Q: How does a small protein grip a surface where exposed aromatic rings lie among acidic side chains, beside the edge of a strand? That is the problem at this site on a bacterial nucleoside deaminase.

The target sequence is: MSNSHQIFIEQTIELANQAKVNGNHPFGALLVWDGEVVLTAVNTVNTQNDITHHAELNLISAASRQFSSDELAEMTLYTSTEPCAMCAGAIYWSGIRKVVYGCSANTLGRIAGDSLMIPCREVLVHGAEPTDVIGPLLESEAEKVHHGFW

The starting minibinder is: DMTIKISVRLLRKQFESLLKSVPDDPKLRKQLYEAMDEEIADLKEHAESSSDSGKLVMSVSTFEEFRLRFQRKVRILEVQFREAQ

In silico complex, binder last:
């Protein structure tokens, strides 16, 4: 589709690798506003001792204090792996309405054996406002960070 | 903690959104844009710029501090304008 979507997903994969090197789960996310990356985040579940510190949630927690919902609605959230139900809810409440992910929850489930499986689209479809979700994108690259990790 | 990376263009766009509620008076708006220019200049001195991207890099708390500081300048100028009417 767009070269810019692929470029940003590649950056989230690098962020996911950074999280892994730092002793956390391998997930990375970033926000793009008008073509520019304005904020990045990684998983910090282990280093912050908080199971909610997913890359997307860390990103949204910081972004919601810095940007209005109208500004966030202009942005696109890029993430290395499909948001879980917790993060999908946070995305909706933030006002972000454009999401692009690399590795699907189904692919992660086959690698990691995860017990909580729901596509983020199935959460977001219940929002009063529609959310544009693109993914998987570059899935063969995005899933590599998970191989041998789980 | 976390860092913001933002171009001067997007920084101006955000600061301009803080002016949406002020009276549409040319003299007041000129004063507000001059205050905005000063605030951006001060922020540039405190930021850690990324040379290749042309972006200003700063902590989230620094970004918040300057944004709140500009909001206060906007409120002060609005009050002065109203009292001069």
């Amino acid at each position: 589709m767009s070269n810019s979507h692929q470029i940003f997903i590649e950056q989230t994969i690098e962020l996911a690798n950074q999280a892994k090197v730092n002793g956390n789960h391998p997930f990375g996310a970033l926000l793009v506003w008008d073509g520019e990356v304005v904020l990045t985040a990684v998983n910090t579940v282990n280093t912050q001792n908080d199971i909610t510190h997913h890359a997307e949630l860390n990103l949204i927690s910081a972004a919601s204090r810095q940007f209005s919902s109208d500004e966030l609605a202009e942005m696109t959230l890029y993430t290395s792996t499909e948001p879980c139900a917790m993060c999908a809810g946070a995305i909706y409440w933030s006002g972000i309405r454009k999401v692009v992910y690399g590795c699907s929850a189904n692919t992660l489930g086959r690698i990691a054996g995860d017990s909580l499986m729901i596509p983020c689209r199935e959460v977001l479809v219940h929002g009063a406002e529609p959310t544009d979700v693109i993914g998987p994108l570059l899935e063969s690259e995005a899933e590599k960070v998970h191989h041998g990790f789980w | 903690d976390m860092t913001i990376k933002i171009s001067v263009r997007l920084l101006r766009k955000q600061f301009e959104s803080l002016l949406k509620s002020v009276p549409d008076d040319p003299k007041l708006r000129k004063q507000l844009y001059e205050a905005m220019d000063e605030e951006i200049a001060d922020l540039k001195e405190h930021a850690e710029s990324s040379s290749d991207s042309g972006k200003l890099v700063m902590s989230v708390s620094t970004f918040e501090e300057f944004r709140l500081r500009f909001q206060r300048k906007v409120r002060i100028l609005e009050v002065q304008f109203r009292e001069a009417q």

A: Rings offer nonpolar surface, acids attract positive charge, and strand edges offer hydrogen bonds. All structures and outcomes here are computed predictions, not experimental measurements. Initially, binder Lys5 pairs backbone to backbone with target Val38. The binder's first helix faces target Trp33, Asp34, Glu36 and Glu71, while its third meets target Arg65, Gln66 and Phe67. This design is the incumbent until a mutant beats it.

Q: Do Val60Ala, Phe63Met and Glu64Gly in the binder favour binding or disfavour it?

A: They are predicted to disfavour it. In the third helix, Met63 keeps the phenylalanine's contact with target Phe67 but loses target Gln66. Ala60 and Gly64 gain backbone hydrogen bonds to that glutamine, apparently too little to offset packing lost here and at binder Met2 and Ile4.

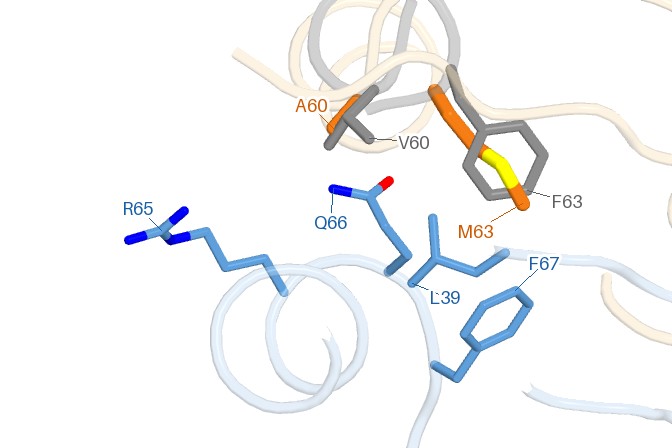
Val60Ala and Phe63Met, with old side chains gray, new ones orange, and target Leu39, Arg65, Gln66 and Phe67 blue. The close-ups each come from a single predicted structure, whose polar contacts are dashed; the text goes by what most predictions agree on, which may be fewer bonds.

Q: Is the Ile4Val, Gln14His, Met58Ile mutant an improvement over the incumbent?

A: Yes, a predicted improvement, and all three edits carry forward. In the first helix, His14 keeps the glutamine's contacts with target Trp33, Phe67 and Glu71, but drops its hydrogen bond to the target's Gln66 backbone. A ring that also hydrogen-bonds may suit this aromatic, acidic patch, though the edit is not isolated. Val4 makes less contact than isoleucine, and position 58 has no stable contact either way.

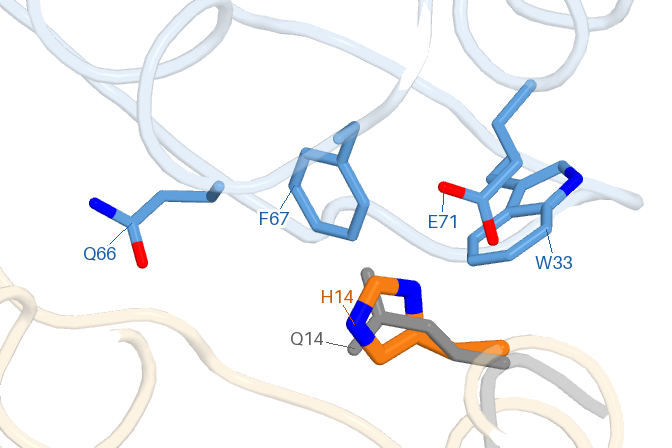
Gln14His beside target Trp33, Gln66, Phe67 and Glu71.

Q: Would Lys5Val, Val60Pro and Phe63Met be expected to raise or lower binding?

A: Lower it, most likely. Val5 preserves the strand pairing, which uses only backbone atoms. However, Pro60 trades packing against target Gln66 for a backbone hydrogen bond, and Met63 loses target Phe67, suggesting a looser third helix.

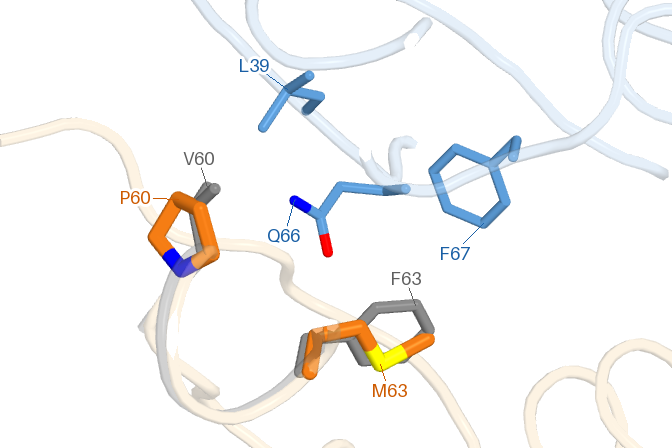
Phe63Met and Val60Pro near target Leu39, Gln66 and Phe67.

Q: With Thr3Ser, Leu10Val, His14Ser and Lys55Asn, would you call the binder stronger or weaker?

A: Much weaker by prediction, with no reliable bound arrangement. In the incumbent, Leu10 and His14 both rest against target Trp33, and Lys55 against target Glu36. Shortening the first two plausibly uncovers the tryptophan.

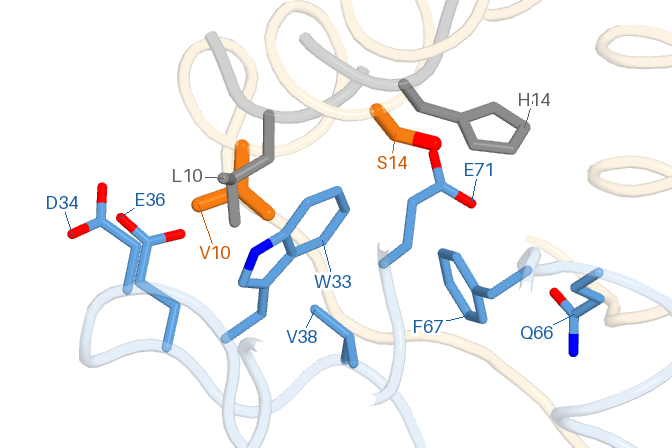
Leu10Val and His14Ser with target Trp33, Glu36, Phe67 and Glu71.

Q: Is complex formation favoured or disfavoured by Leu18Gln, Asp24Lys and Gln80Glu?

A: Favoured in the model, making this the new incumbent. These positions, in the first helix, a loop and the third helix, have no lasting target contact before or after, and binder His14 loses its packing against target Phe67. The contacts do not explain the gain.

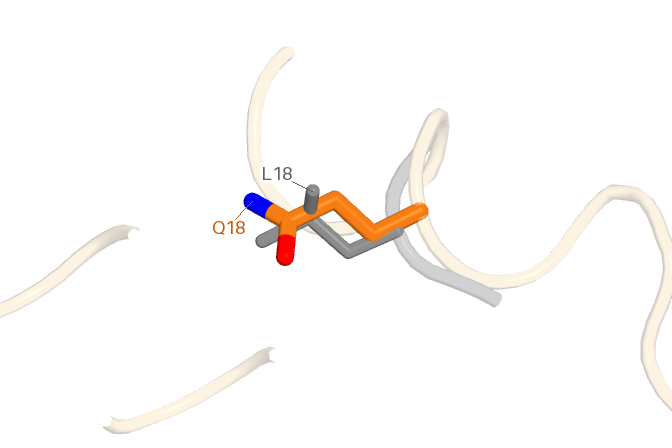
Leu18Gln, with no target residue near enough to draw.

Q: Do Arg9Phe, Phe63Met and Glu64Leu undermine what the incumbent does well?

A: Yes, they undermine predicted binding. Phe9 forfeits the arginine's salt bridges to target Asp34 and Glu36. Leu64 still touches target Arg65 but loses the glutamate's salt bridge to it. Met63 retains both packing partners, so the missing charge pairs are a plausible cause.

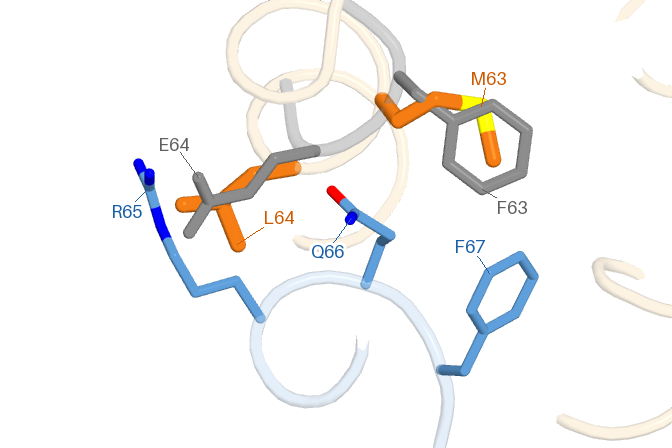
Glu64Leu and Phe63Met beside target Arg65, Gln66 and Phe67.

Q: Do Thr3Ala, Leu10Lys, Lys13Glu and Phe63Trp favour binding or disfavour it?

A: They strongly disfavour it in the model. Binder Lys13 lies against target Trp33 and pairs with target Asp34 and Glu74; Glu13 does neither, probably repelled by those acids. Binder Ser7 and Arg9 also lose bonds to target Glu36. New links, from Lys10 to target Asp34 and from Trp63 to target Gln66, evidently cannot compensate.

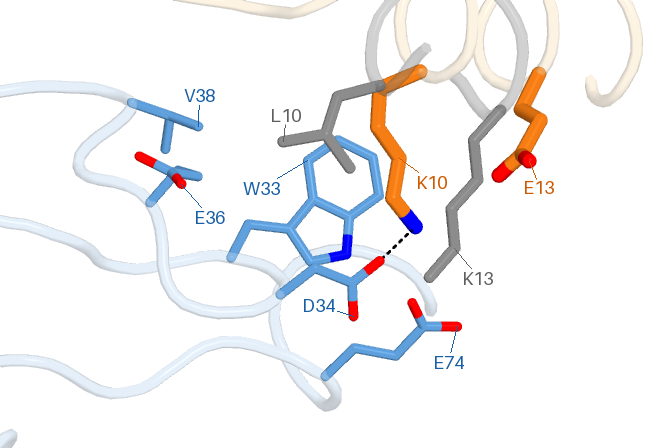
Leu10Lys and Lys13Glu among target Trp33, Asp34, Glu36 and Glu74.

Q: Is the Lys5Val, Leu10Val, Lys55Val, Arg67Lys mutant an improvement?

A: No, it is predicted to be a long step backward. The shorter Val10 no longer reaches target Asp34. Val55, in the third strand, loses target Glu36 and the hydrogen bond to target Val37, while Lys67 stops packing against target Gln66. Strand pairing survives, but these losses may add up.

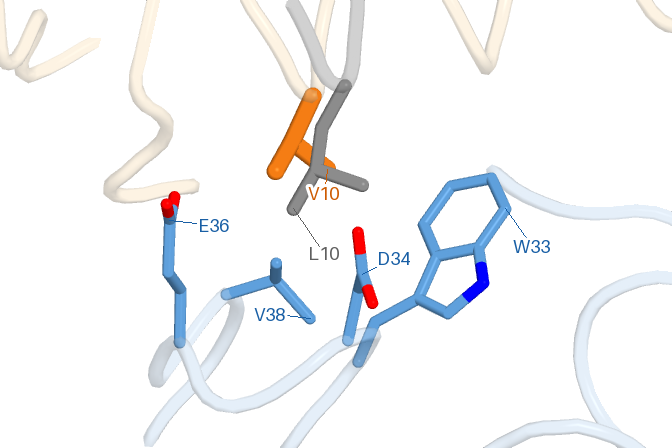
Leu10Val with target Trp33, Asp34, Glu36 and Val38.

Q: Would Arg9Phe, Leu10Ser, Lys55Arg and Phe63Trp be expected to raise or lower binding?

A: Lower it sharply, most likely. The mutant cannot be placed with confidence, so its contacts are unknown. Removing binder Arg9's charge and Leu10's nonpolar bulk together could loosen the hold around target Trp33, Asp34 and Glu36.

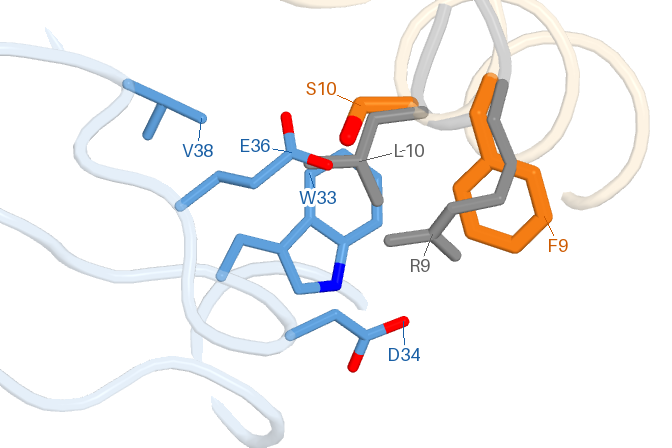
Arg9Phe and Leu10Ser, overlaid on the incumbent's pose, near target Trp33, Asp34 and Glu36.

Q: Would Lys5Arg, Ser7Lys and Leu10Asn make a stronger or weaker binder?

A: Far weaker, as computed. Arg5 keeps the strand pairing, but Lys7, in the following loop, merely touches target Glu36 where serine hydrogen-bonds to it. Polar Asn10 retains only target Trp33 among the leucine's partners, and binder Arg9 loses its bridge to target Glu36. The network around that acid seems to unravel.

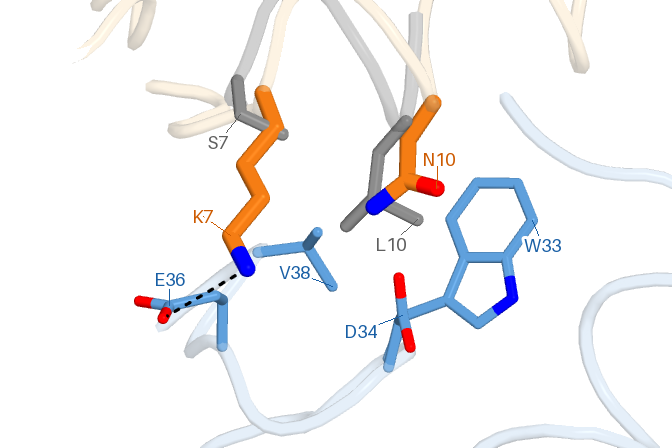
Leu10Asn and Ser7Lys beside target Trp33, Asp34 and Glu36.

Q: Is complex formation favoured or disfavoured by Val4Ile, Phe63Asp and Arg67Met?

A: Heavily disfavoured, the prediction says. Asp63 abandons target Gln66 and Phe67, as might be expected when a small acid replaces a ring. Met67 loses the arginine's hydrogen bond to the target's Arg65 backbone, and binder Glu64 loses its salt bridge. Added packing from Ile4 and Met67 does not rescue the mutant.

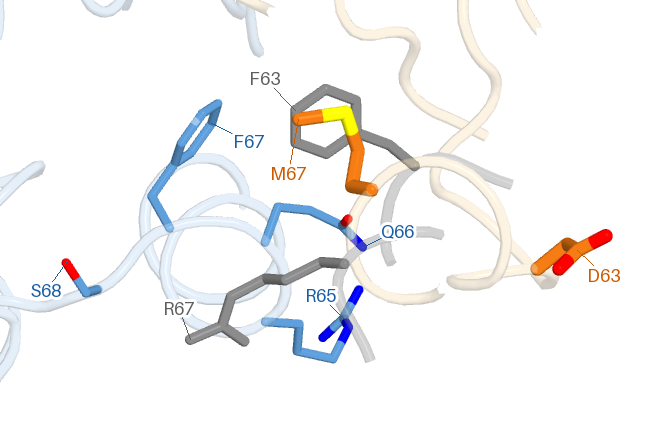
Arg67Met and Phe63Asp with target Arg65, Gln66, Phe67 and Ser68.

Q: Do Thr3Ile, Leu10Phe, Lys55Arg and Val60Ala undermine the incumbent's strengths?

A: Yes, predicted binding falls steeply, and no dependable complex emerges. Phenylalanine may fit poorly where leucine nestles against target Trp33, and Ala60 offers target Gln66 less surface than valine. Both ideas rest on the old contacts alone.

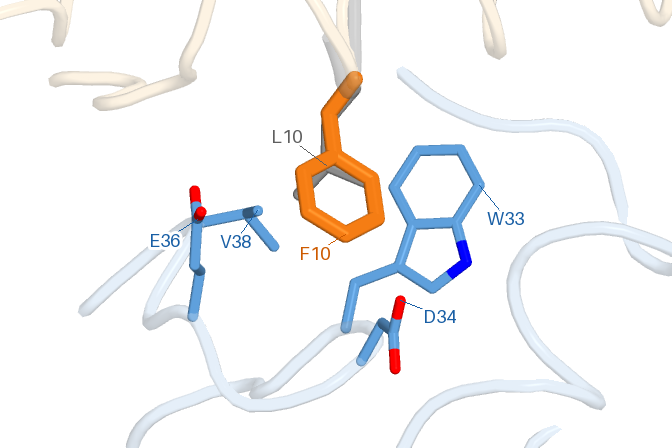
Leu10Phe near target Trp33, Asp34, Glu36 and Val38.

Q: Do Met2Leu, Lys5Pro and His14Gln favour binding or disfavour it?

A: They greatly disfavour it in the model, leaving the binder's placement uncertain. Proline lacks an amide hydrogen and distorts strands, so it may break the pairing with target Val38. Gln14 is less suspect, since the starting design accommodates it, but Leu2 could disturb the methionine's contacts with target Leu39 and Ala62.

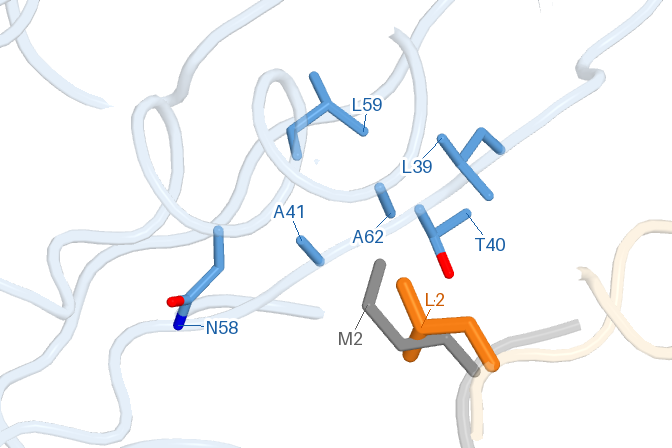
Met2Leu beside target Leu39, Ala41, Asn58 and Ala62.

Q: Does the Arg9Glu, Leu10Tyr, Val60Phe, Arg67Gln mutant improve on the incumbent?

A: No, it is a large predicted setback, without a trustworthy bound structure. Glu9 would face target Asp34 and Glu36 with like charge instead of forming salt bridges. The new rings at binder positions 10 and 60 might also crowd target Trp33 and Gln66.

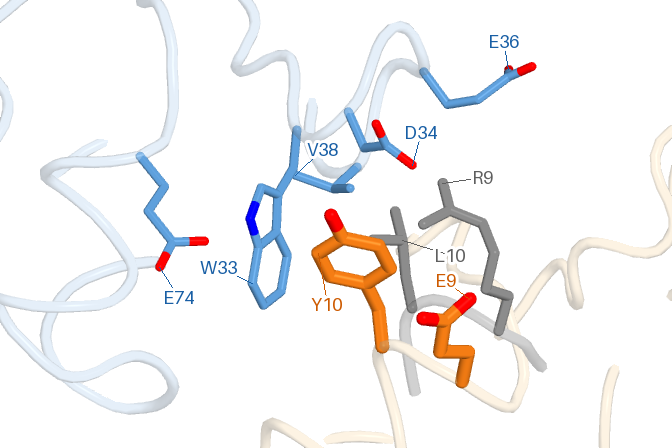
Leu10Tyr and Arg9Glu among target Trp33, Asp34, Glu36 and Glu74.

Q: Would Ser51Thr, Asp52Glu, Lys55Gln and Ser61Glu be expected to raise or lower binding?

A: Raise it, most likely, and all four join the incumbent. Gln55 keeps the lysine's hydrogen bond to the target's Val37 backbone while giving up packing against target Glu36. The other edited positions make no persistent contact, though binder Val4 now settles against target Gln66. These shifts do not clearly explain the gain.

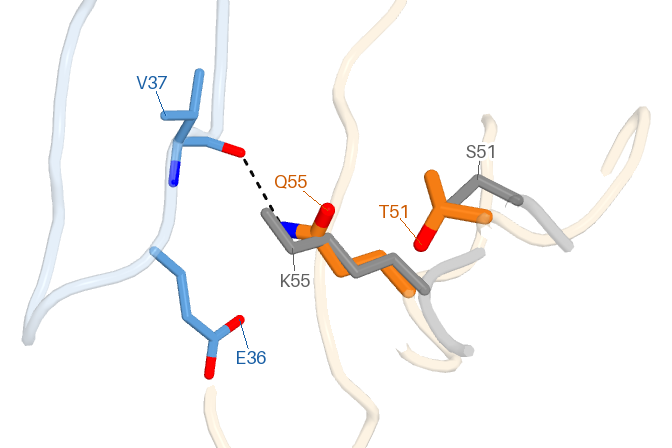
Lys55Gln and Ser51Thr with target Glu36 and Val37.

Q: With Gln55Arg, Val60Ile and Phe63Lys, is the binder stronger or weaker?

A: Much weaker, as modelled. Arg55 and Ile60 preserve their predecessors' contacts. Lys63 still touches target Phe67 and hydrogen-bonds to target Gln66, but binder Glu64 loses its hold on target Arg65 and Gln66. A flexible, charged chain seems a poor substitute for the ring.

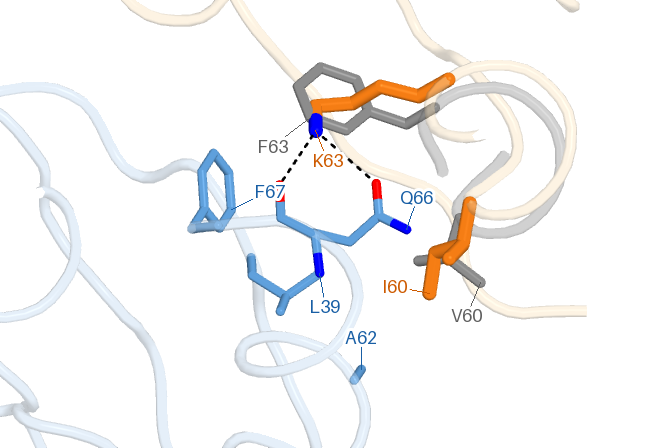
Val60Ile and Phe63Lys near target Leu39, Ala62, Gln66 and Phe67.

Q: Is complex formation favoured or disfavoured by Lys5Tyr, Leu10Tyr, His14Met and Arg67Leu?

A: Strongly disfavoured by prediction, with the bound geometry unresolved. Met14 and Leu67 cannot reproduce their predecessors' side-chain hydrogen bonds to target Glu71 and the target's Arg65 backbone. Tyr10 may also be the wrong shape to replace leucine beside target Trp33.

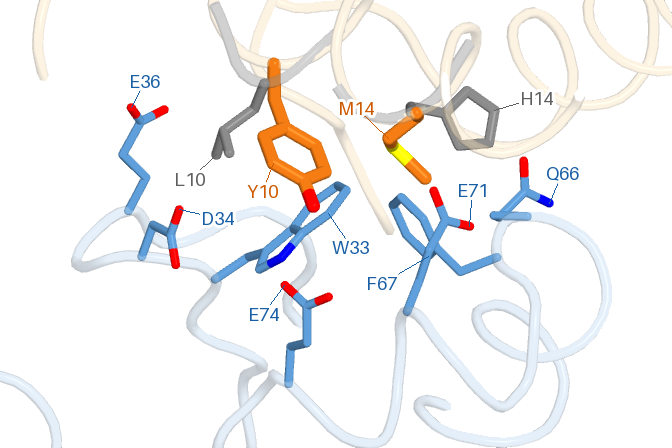
Leu10Tyr and His14Met, overlaid on the incumbent's pose, with target Trp33, Glu36, Phe67 and Glu71.

Q: Do Met2Tyr, Ile6Asn and Val60Lys undermine what the incumbent already does?

A: Yes, severely in the model, which finds no convincing fit. Tyr2 could crowd the methionine's place by target Leu39 and Ala62, and Lys60 brings charge where valine meets target Gln66. Binder Ile6 only grazes the target, so asparagine might instead unsettle the binder's own fold.

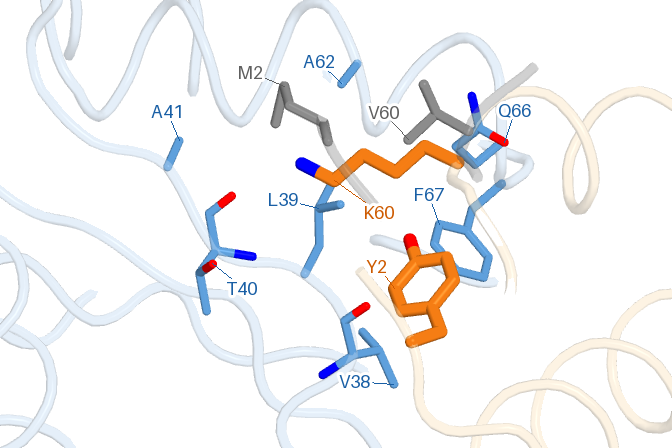
Met2Tyr and Val60Lys, overlaid on the incumbent's pose, near target Leu39, Ala62 and Gln66.

Q: Do Arg9Gln, His14Phe and Arg67Trp favour binding or disfavour it?

A: They are predicted to disfavour it greatly, and the new contacts cannot be trusted. Gln9 lacks the charge that pairs with target Asp34 and Glu36, Phe14 cannot hydrogen-bond to target Glu71, and Trp67 replaces the donor to the target's Arg65 backbone. Any of these could contribute.

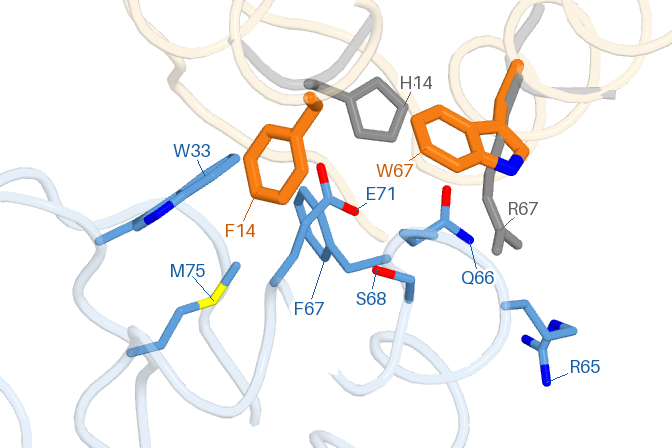
Arg67Trp and His14Phe, overlaid on the incumbent's pose, beside target Trp33, Arg65, Gln66 and Glu71.

Q: Which design comes out best overall?

A: The one carrying Ile4Val, Gln14His, Leu18Gln, Asp24Lys, Ser51Thr, Asp52Glu, Lys55Gln, Met58Ile, Ser61Glu and Gln80Glu. It is predicted to bind far better than the start, with a confidently modelled interface.

Its sequence is: DMTVKISVRLLRKHFESQLKSVPKDPKLRKQLYEAMDEEIADLKEHAESSTESGQLVISVETFEEFRLRFQRKVRILEVEFREAQ

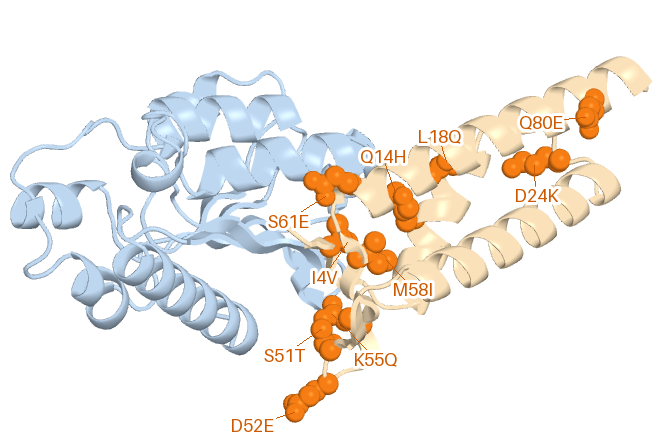
The whole final complex, with the target pale blue, the binder pale orange, and side chains that differ from the start as orange spheres.

Q: What does this target want from a binder?

A: The predictions favour well-fitted nonpolar side chains against its aromatic residues: binder Leu10 on target Trp33, and binder Phe63 on target Gln66 and Phe67, with Val60 alongside. Every mutant replacing Leu10 fares far worse, and every one replacing Phe63 or Val60 loses ground, although other edits always accompany them.

Around these, they favour positive binder residues, Arg9 and Lys13, facing target Asp34, Glu36 and Glu74, and negative Glu64 facing target Arg65. Binder Ser7 and His14 supply hydrogen bonds to target Glu36 and Glu71, while Gln55 and Arg67 reach the target's backbone. Binder position 5 needs a backbone able to pair with target Val38, and Met2 covers target Leu39 and Ala62.

The predictions argue against acids at binder positions 9 and 13, charge at 63, proline at 5, and resizing Leu10. The favoured mutants keep these anchors and mostly alter the rim of the interface or positions beyond it.